Mutating a minibinder against a transglycosylase SLT domain protein

The target was a transglycosylase SLT domain protein from Alphaproteobacteria.

Target sequence: MPAALIHKVIQRESGYNPAARNGPYYGLMQILPGTAHTMGYSGPARGLLDAGTNLTYGVKYLRGAWLLSHGNYDTAIMWYAKGYYYEARRRGMLDQVGMR

Starting binder sequence: MLSELELVDRVRAFDREHGLNYEVRLEVPPDGPGPEDARELARFVRVARRAGLSAEERRYVVELIREAAEHIDPRDKAAVRRAYFRLARELAR

Here is the predicted structure of the unmutated complex.
């Protein structure tokens, strides 16, 4: 997964502000606490305002969006922003994106 | 005609503007939605009808609600599933 994609998502979601809060979304990559827990995070929601923690789980989620995008940056950004659980399920890719 | 990413962005902006919880309505796995999620979605639909999502934005959200409803267990969560389909119809008007 290209580092340029990660930078685009961070800029788009938070403008590199690790303290960003928008409704239920947290931090650099504006991750939902439920999504972070699915990716393996076990801490409190406010812990997602730590840059390292946010990136760890946000990048895992973005990697799933990247797999579904077949190498298209705009498609990966769309899946990250929209959510892709139902699409991954439809494709039979839940294991590959870490959602079982 | 807006791209899907533009539609997502506009709905997220609407959610922020009105203090709504987008997550409980559209991204919850099928085995997750319960009566509270349906109540939050009803609040979203009420605000969306009053405050004016555009016709294109409404059609997009209706599709997302219907997709979520299709994955709600009709045996164990029939009332929640019916509420989701009803809310999709209400928003479509």
């Amino acid at each position: 997964m290209p580092a340029a994609l990660i930078h685009k998502v961070i800029q788009r979601e938070s403008g590199y502000n690790p303290a960003a809060r928008n409704g239920p979304y947290y931090g650099l990559m504006q991750i939902l606490p439920g999504t972070a827990h699915t990716m393996g995070y076990s801490g409190p929601a406010r812990g997602l305002l730590d840059a390292g923690t946010n990136l760890t789980y946000g990048v895992k989620y973005l990697r799933g969006a990247w797999l579904l995008s077949h190498g298209n940056y705009d498609t990966a950004i769309m899946w990250y922003a929209k959510g892709y659980y139902y699409e991954a399920r439809r494709r039979g890719m839940l294991d590959q994106v870490g959602m079982r | 005609m807006l791209s899907e990413l533009e539609l997502v962005d506009r709905v997220r902006a609407f959610d922020r503007e009105h203090g709504l919880n987008y997550e409980v309505r559209l991204e919850v796995p099928p085995d997750g939605p319960g009566p509270e999620d349906a109540r939050e979605l009803a609040r979203f639909v009420r605000v969306a009808r009053r405050a004016g999502l555009s016709a294109e934005e409404r059609r997009y959200v209706v599709e997302l609600i219907r997709e979520a409803a299709e994955h709600i267990d009709p045996r164990d969560k029939a009332a929640v599933r019916r509420a989701y389909f009803r809310l999709a119809r209400e928003l479509a008007r």

All structures and outcomes here come from a structure prediction model, not from measurement, and may not reflect real binding.

1. With D9Y, the binder was predicted to bind the target far less avidly than the baseline (the best design so far, here the starting one). D9, in the binder's first helix, had formed a salt bridge with target R12. Tyrosine is bulky and uncharged, so it cannot keep that bridge, and the variant had no reliable placement on the target. The mutation was dropped.

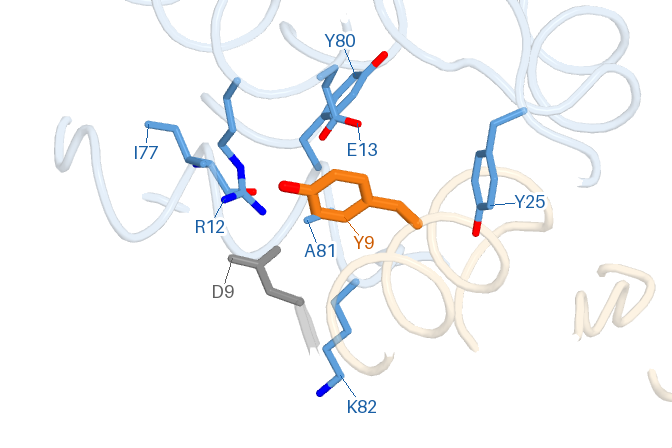
D9Y with target R12, E13 and A81, with the old side chain gray, the new one orange and target residues blue. Only one of the repeated predictions is pictured each time, with dashes for its possible hydrogen bonds; some don't hold up in repeat predictions, and the text doesn't count them.

2. R12W left the binder's predicted hold on the target far looser than the baseline's. Binder R12, also in helix 1, had mixed surroundings: a salt bridge with target E13, but a like charge nearby in the target's own R12. Tryptophan removed attraction and repulsion together while adding a broad ring. No dependable complex emerged, and arginine stayed.

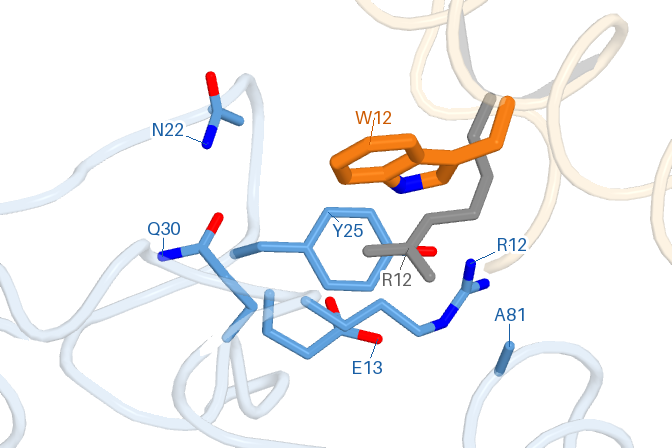
R12W with target R12, E13 and Y25.

3. Introduced into the baseline, D9W produced a large loss in predicted binding. As with tyrosine, the model could not settle on a bound arrangement. Both aromatic residues gave up the salt bridge to target R12, which suggested that the charge mattered, although their size could also have been at fault. D9 was retained.

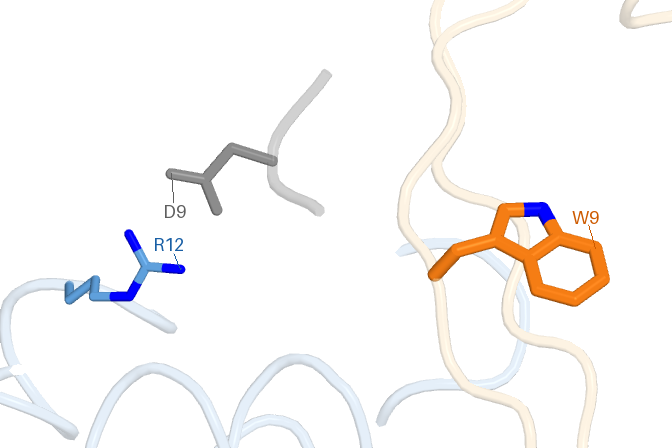
D9W with target R12.

4. The model suggested that R12M/Y60E greatly loosened binding relative to the baseline. Methionine kept a long, flexible side chain at binder position 12 but could not bridge to target E13. Y60, in binder helix 4, had only grazed target K82. With two changes and no trustworthy structure, neither could be singled out, and both were discarded.

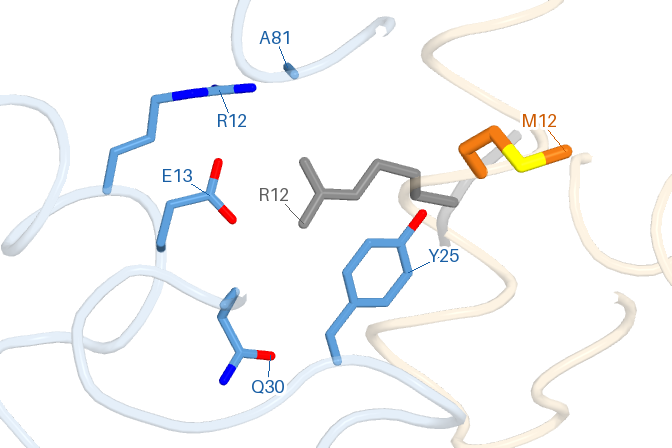
R12M with target R12, E13 and Y25.

5. For R16Y, the model expected binding to hold at about the baseline level. R16, in binder helix 1, had rested against N22 in a target loop. Tyrosine kept that contact and reached target G23 too, while binder P29 lost its contact with target Y85. The position apparently did not need a charge, but with no clear gain the baseline stood.

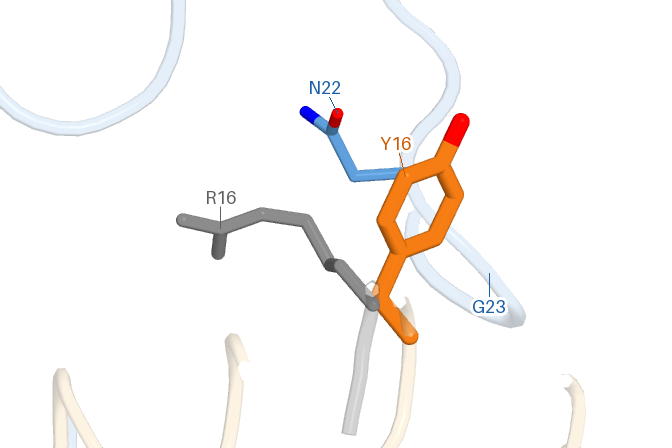
R16Y with target N22 and G23.

6. Upon E4Y/E23R, the complex was predicted to form far less readily. E4, early in binder helix 1, had lain against target M78 and formed a salt bridge with target K82, whereas E23, in helix 2, only brushed target L32. Removing one acid and turning another into a base made the binder more positive, plausibly a poor match for a site rich in lysine and arginine. No convincing pose was found, and neither mutation was kept.

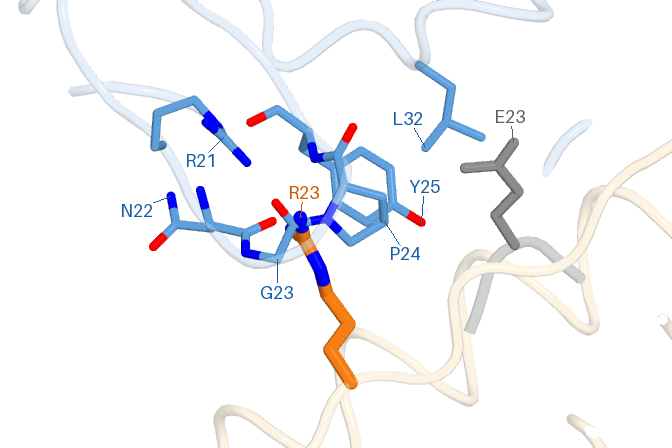
E23R with target P24, Y25 and L32.

7. With E4L/V8W, the binder was expected to bind much less avidly. Leucine could offer hydrophobic surface to target M78, but no charge for target K82. V8, one turn along binder helix 1, had fitted against target A81 and K82, where tryptophan may have been too large. The model gave no secure placement to test either idea, and the pair was set aside.

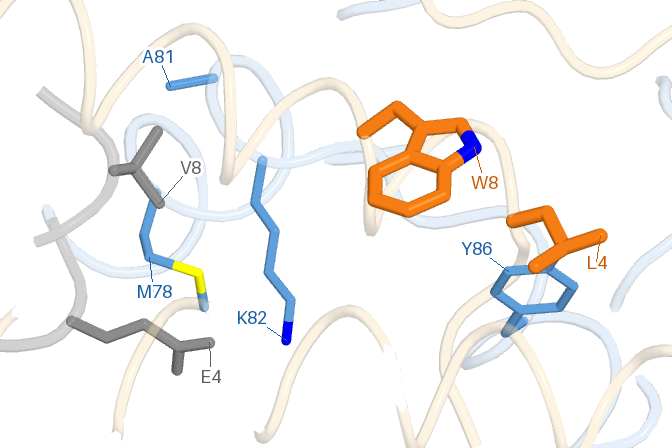
E4L/V8W with target M78, A81 and K82.

8. E4A/V8Q/H71Y left the modeled hold far looser than the baseline's. Alanine removed the bridge from binder position 4 to target K82, glutamine made the small nonpolar contact at position 8 polar, and tyrosine enlarged the helix 4 residue that had leaned on target Y86 and R89. The pose became uncertain, so the loss could not be divided among the three. None was carried forward.

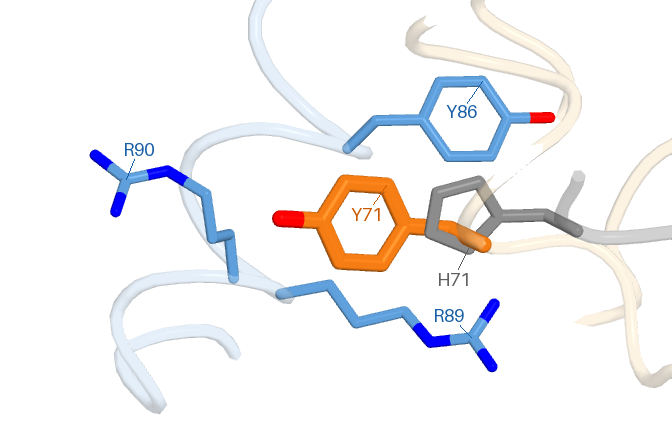
H71Y with target Y86, R89 and R90.

9. Introduced into the baseline, L5F produced a large drop in computed binding. L5, in binder helix 1, had nestled against target R12, I77 and M78. Phenylalanine is also hydrophobic, yet it yielded no reliable complex. The likely lesson was one of shape, since a rigid ring may not fit where a branched aliphatic chain does. Leucine stayed.

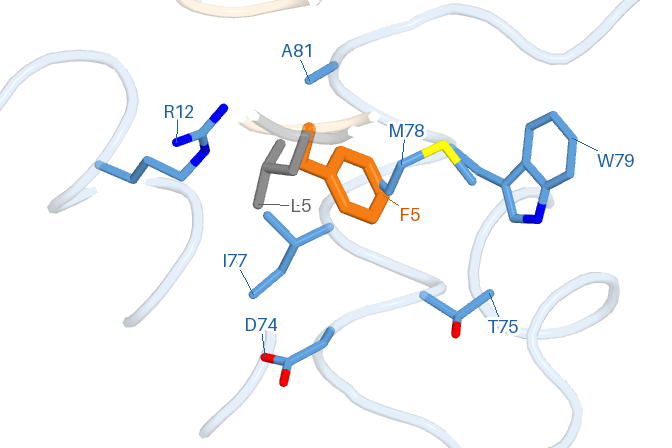
L5F with target R12, I77 and M78.

10. The model suggested that R12A loosened binding relative to the baseline, plainly but less severely than tryptophan had. Alanine is too small to crowd anything, yet the binder's placement was again uncertain. Excess bulk therefore seemed insufficient to explain the losses here, and the missing salt bridge to target E13 became the likelier cause. The baseline was unchanged.

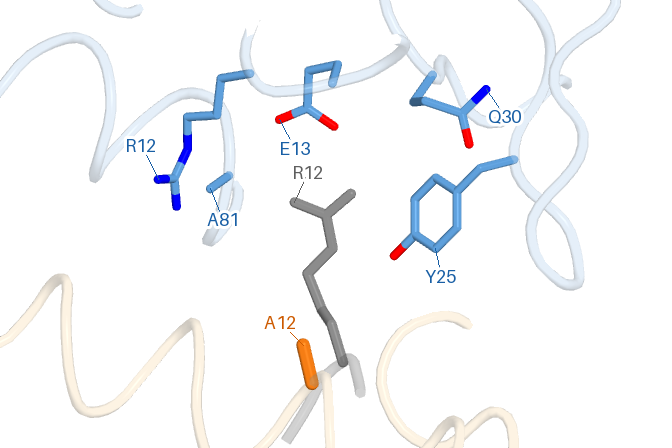
R12A with target R12, E13 and Y25.

11. For R12L, the model expected binding to fall steeply. Leucine suits a helix but cannot pair with target E13, and no dependable pose resulted. Small, medium and large nonpolar residues had now each lost ground at binder position 12, implying that the arginine was worth its repulsion from target R12. It was retained.

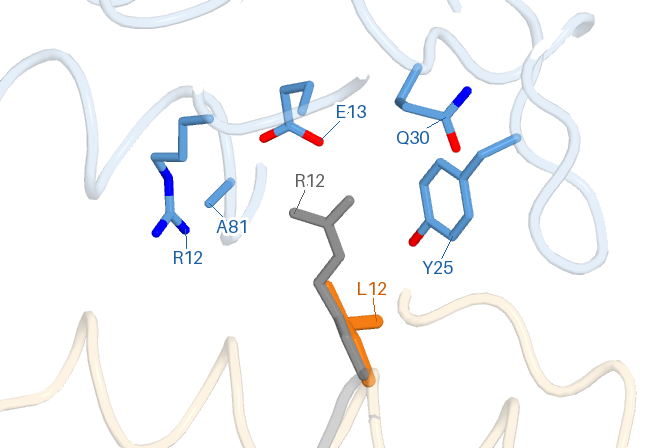
R12L with target R12, E13 and Y25.

12. Upon L26F/V28D, the complex was predicted to form more readily. Binder L26, in helix 2, and V28, in the following loop, had both only skimmed target Y86. F26 did the same, but D28 settled against target Y85 and Y86, while binder P29 lost its contact with Y85. The new contacts pointed toward D28, though neither mutation was tried alone. This pair became the baseline.

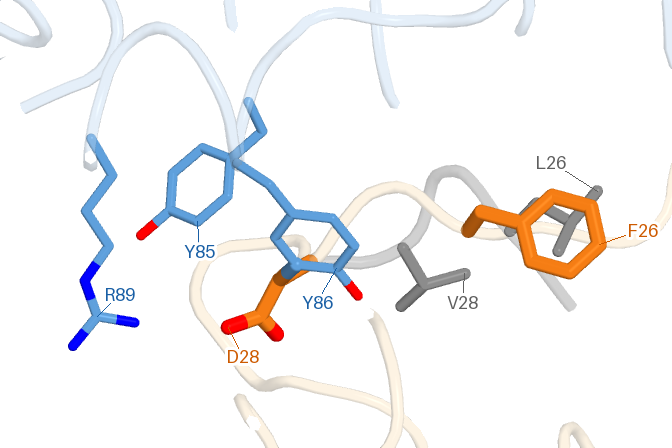
L26F/V28D with target Y85, Y86 and R89.

13. With V8Q/A79E, the binder was predicted to bind less avidly than the new baseline. Q8 traded valine's packing on target A81 and K82 for contact with target M78 and hydrogen bonds to target R12 and the M78 backbone. Binder L5 also gained a contact with target D74, while position 79, in helix 5, made no lasting contact before or after. Extra hydrogen bonds may not repay lost nonpolar packing, although A79E could have acted indirectly. Both were dropped.

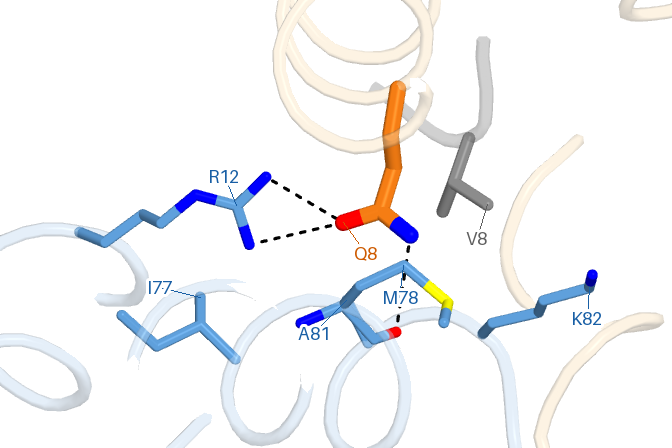
V8Q with target R12, M78, A81 and K82.

14. V8A/R12S/E27Q left the predicted hold much looser than the baseline's. Alanine shrank the binder's contact with target A81 and K82, and serine gave up the bridge to target E13. E27, in binder helix 2, had hydrogen-bonded to the backbone of target Y85 and, through its own backbone, to target Y86. No credible pose remained. The result fitted the earlier losses at position 12 but could not isolate any one mutation, and all three were discarded.

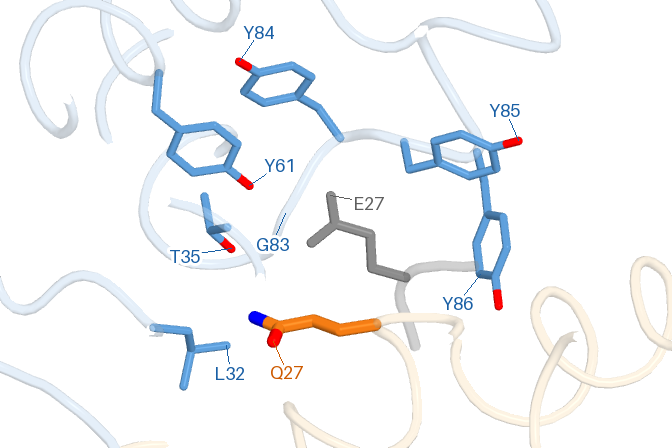
E27Q with target T35, Y85 and Y86.

15. Introduced into the baseline on its own, Y60E produced a large loss in predicted binding. An acid near target K82 might look attractive, but the model could no longer place the binder with confidence. The tyrosine's faint contact with K82 did not explain so large an effect; perhaps it supported the binder's own fold. Y60 stayed.

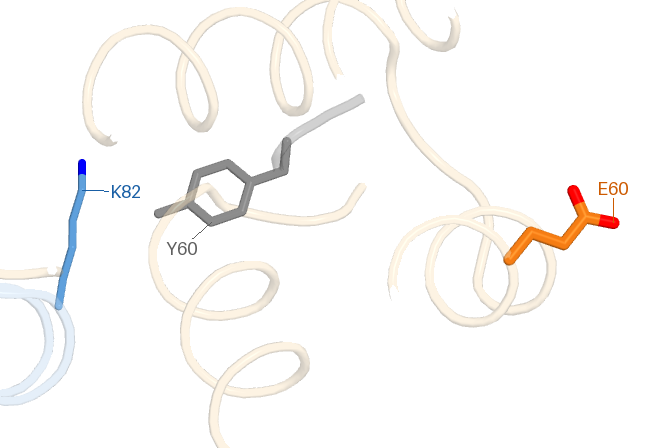
Y60E with target K82.

16. The modeled complex suggested that R25A loosened binding relative to the baseline. Neither side chain at this position in binder helix 2 touched the target consistently. Elsewhere, binder R12 gained packing on target Y25, and binder N21 on target P24. These contacts did not account for the loss, and the mutation was dropped.

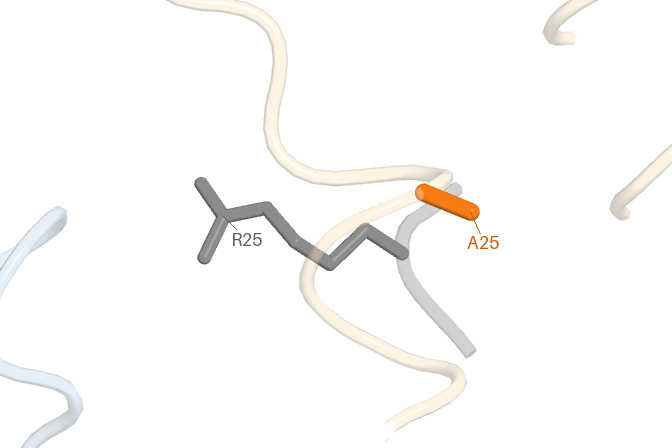
R25A, with no target residue close enough to be drawn.

17. For E23F, the model expected binding to rise. Binder E23 had by now been lying against target Y25, whereas F23 lay against target K82, whose long hydrocarbon stem can suit an aromatic ring. Binder V24 also gained packing on target L32, and binder E27 a hydrogen bond to target T35. The benefit may thus have come partly from a better seating of helix 2. E23F joined the baseline.

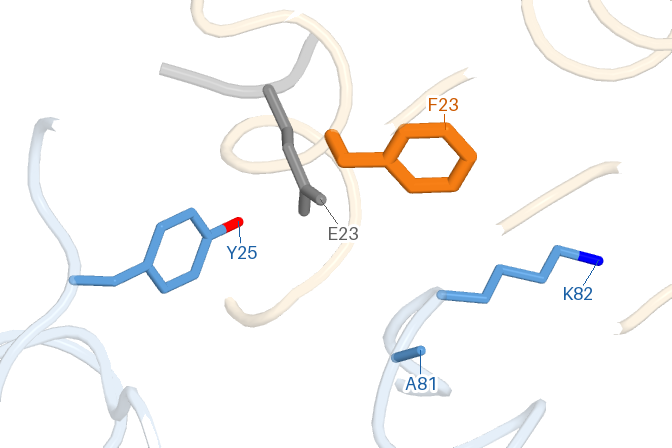
E23F with target Y25, A81 and K82.

18. Upon H71L, the modeled complex formed more readily. In this baseline, H71 of binder helix 4 had packed only on target Y86. Leucine kept that contact, added target R90 and made a backbone hydrogen bond to target R89, while binder P33 came to rest on Y86. An aliphatic side chain probably fitted the tyrosine ring and arginine stem better than histidine did. H71L was carried forward.

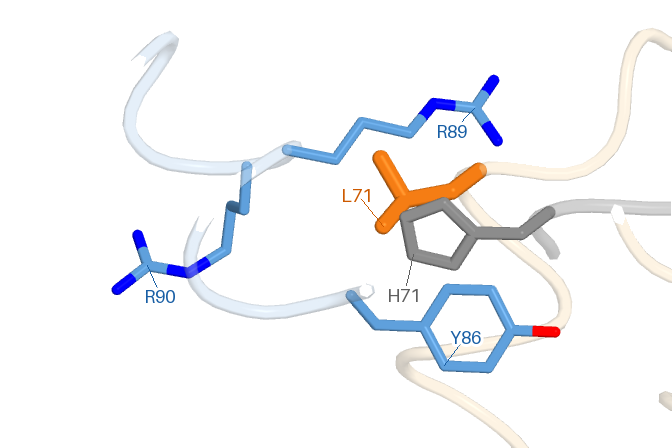
H71L with target Y86, R89 and R90.

19. With V24Q/L64R/P74A, the binder was predicted to bind more avidly, and its pose shifted. Q24 kept valine's contact with target L32, added G34, and hydrogen-bonded to T35 and to the backbone of G34 and T35. In helix 4, R64 packed on target K82 despite the like charge, where leucine had hardly reached it. Binder loop position 74 still made no steady contact. Binder E4 gained packing on target K82, binder R12 a hydrogen bond to the target A81 backbone, and binder D28 one to target T35. Binder L5 lost target I77, and binder F26 lost target Y86. The Q24 hydrogen bonds were a plausible source of the gain, but no mutation was isolated. All three were kept.

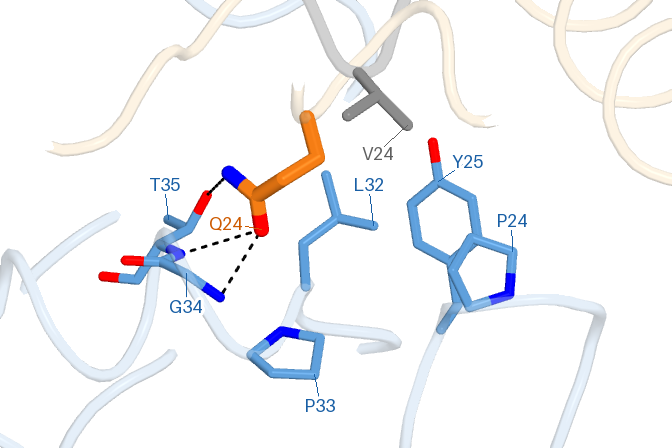
V24Q with target L32, G34 and T35.

The best design overall carried E23F/V24Q/L26F/V28D/L64R/H71L/P74A. It was predicted to bind far better than the starting binder, with a confidently modeled interface.

Final binder sequence: MLSELELVDRVRAFDREHGLNYFQRFEDPPDGPGPEDARELARFVRVARRAGLSAEERRYVVERIREAAELIDARDKAAVRRAYFRLARELAR

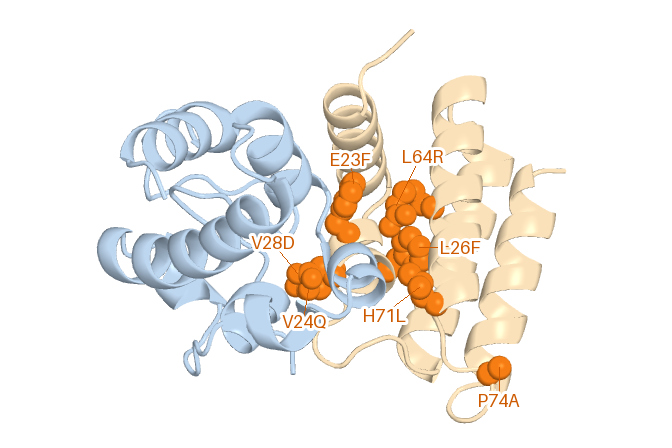
The final complex, with the target pale blue, the binder pale orange and side chains that differ from the start as orange spheres.

For this target, the predictions favored keeping the original contact face of binder helix 1. That meant acids at positions 4 and 9 for target K82 and R12, and arginine at 12 for target E13. It also meant modest aliphatic residues at 5 and 8, against target R12 and the A81–K82 patch, respectively. The evidence was most direct at 5, 9 and 12, since 4 and 8 were changed only in combinations.

Beyond that helix, the predictions favored an aromatic ring at binder position 23 against target K82, and leucine at 71 against target Y86 and R90. The best design also placed hydrogen-bonding side chains at 24 and 28, toward target G34, T35 and Y61, though these arrived with other mutations. Binder P29, P33 and A68 covered target Y85 and Y86.

The predictions disfavored aromatic bulk at binder positions 5, 9 and 12, and the loss of helix 1's salt bridges, even to relieve a like-charge contact. They also argued for leaving binder R25 and Y60 in place, although these residues had little or no contact with the target.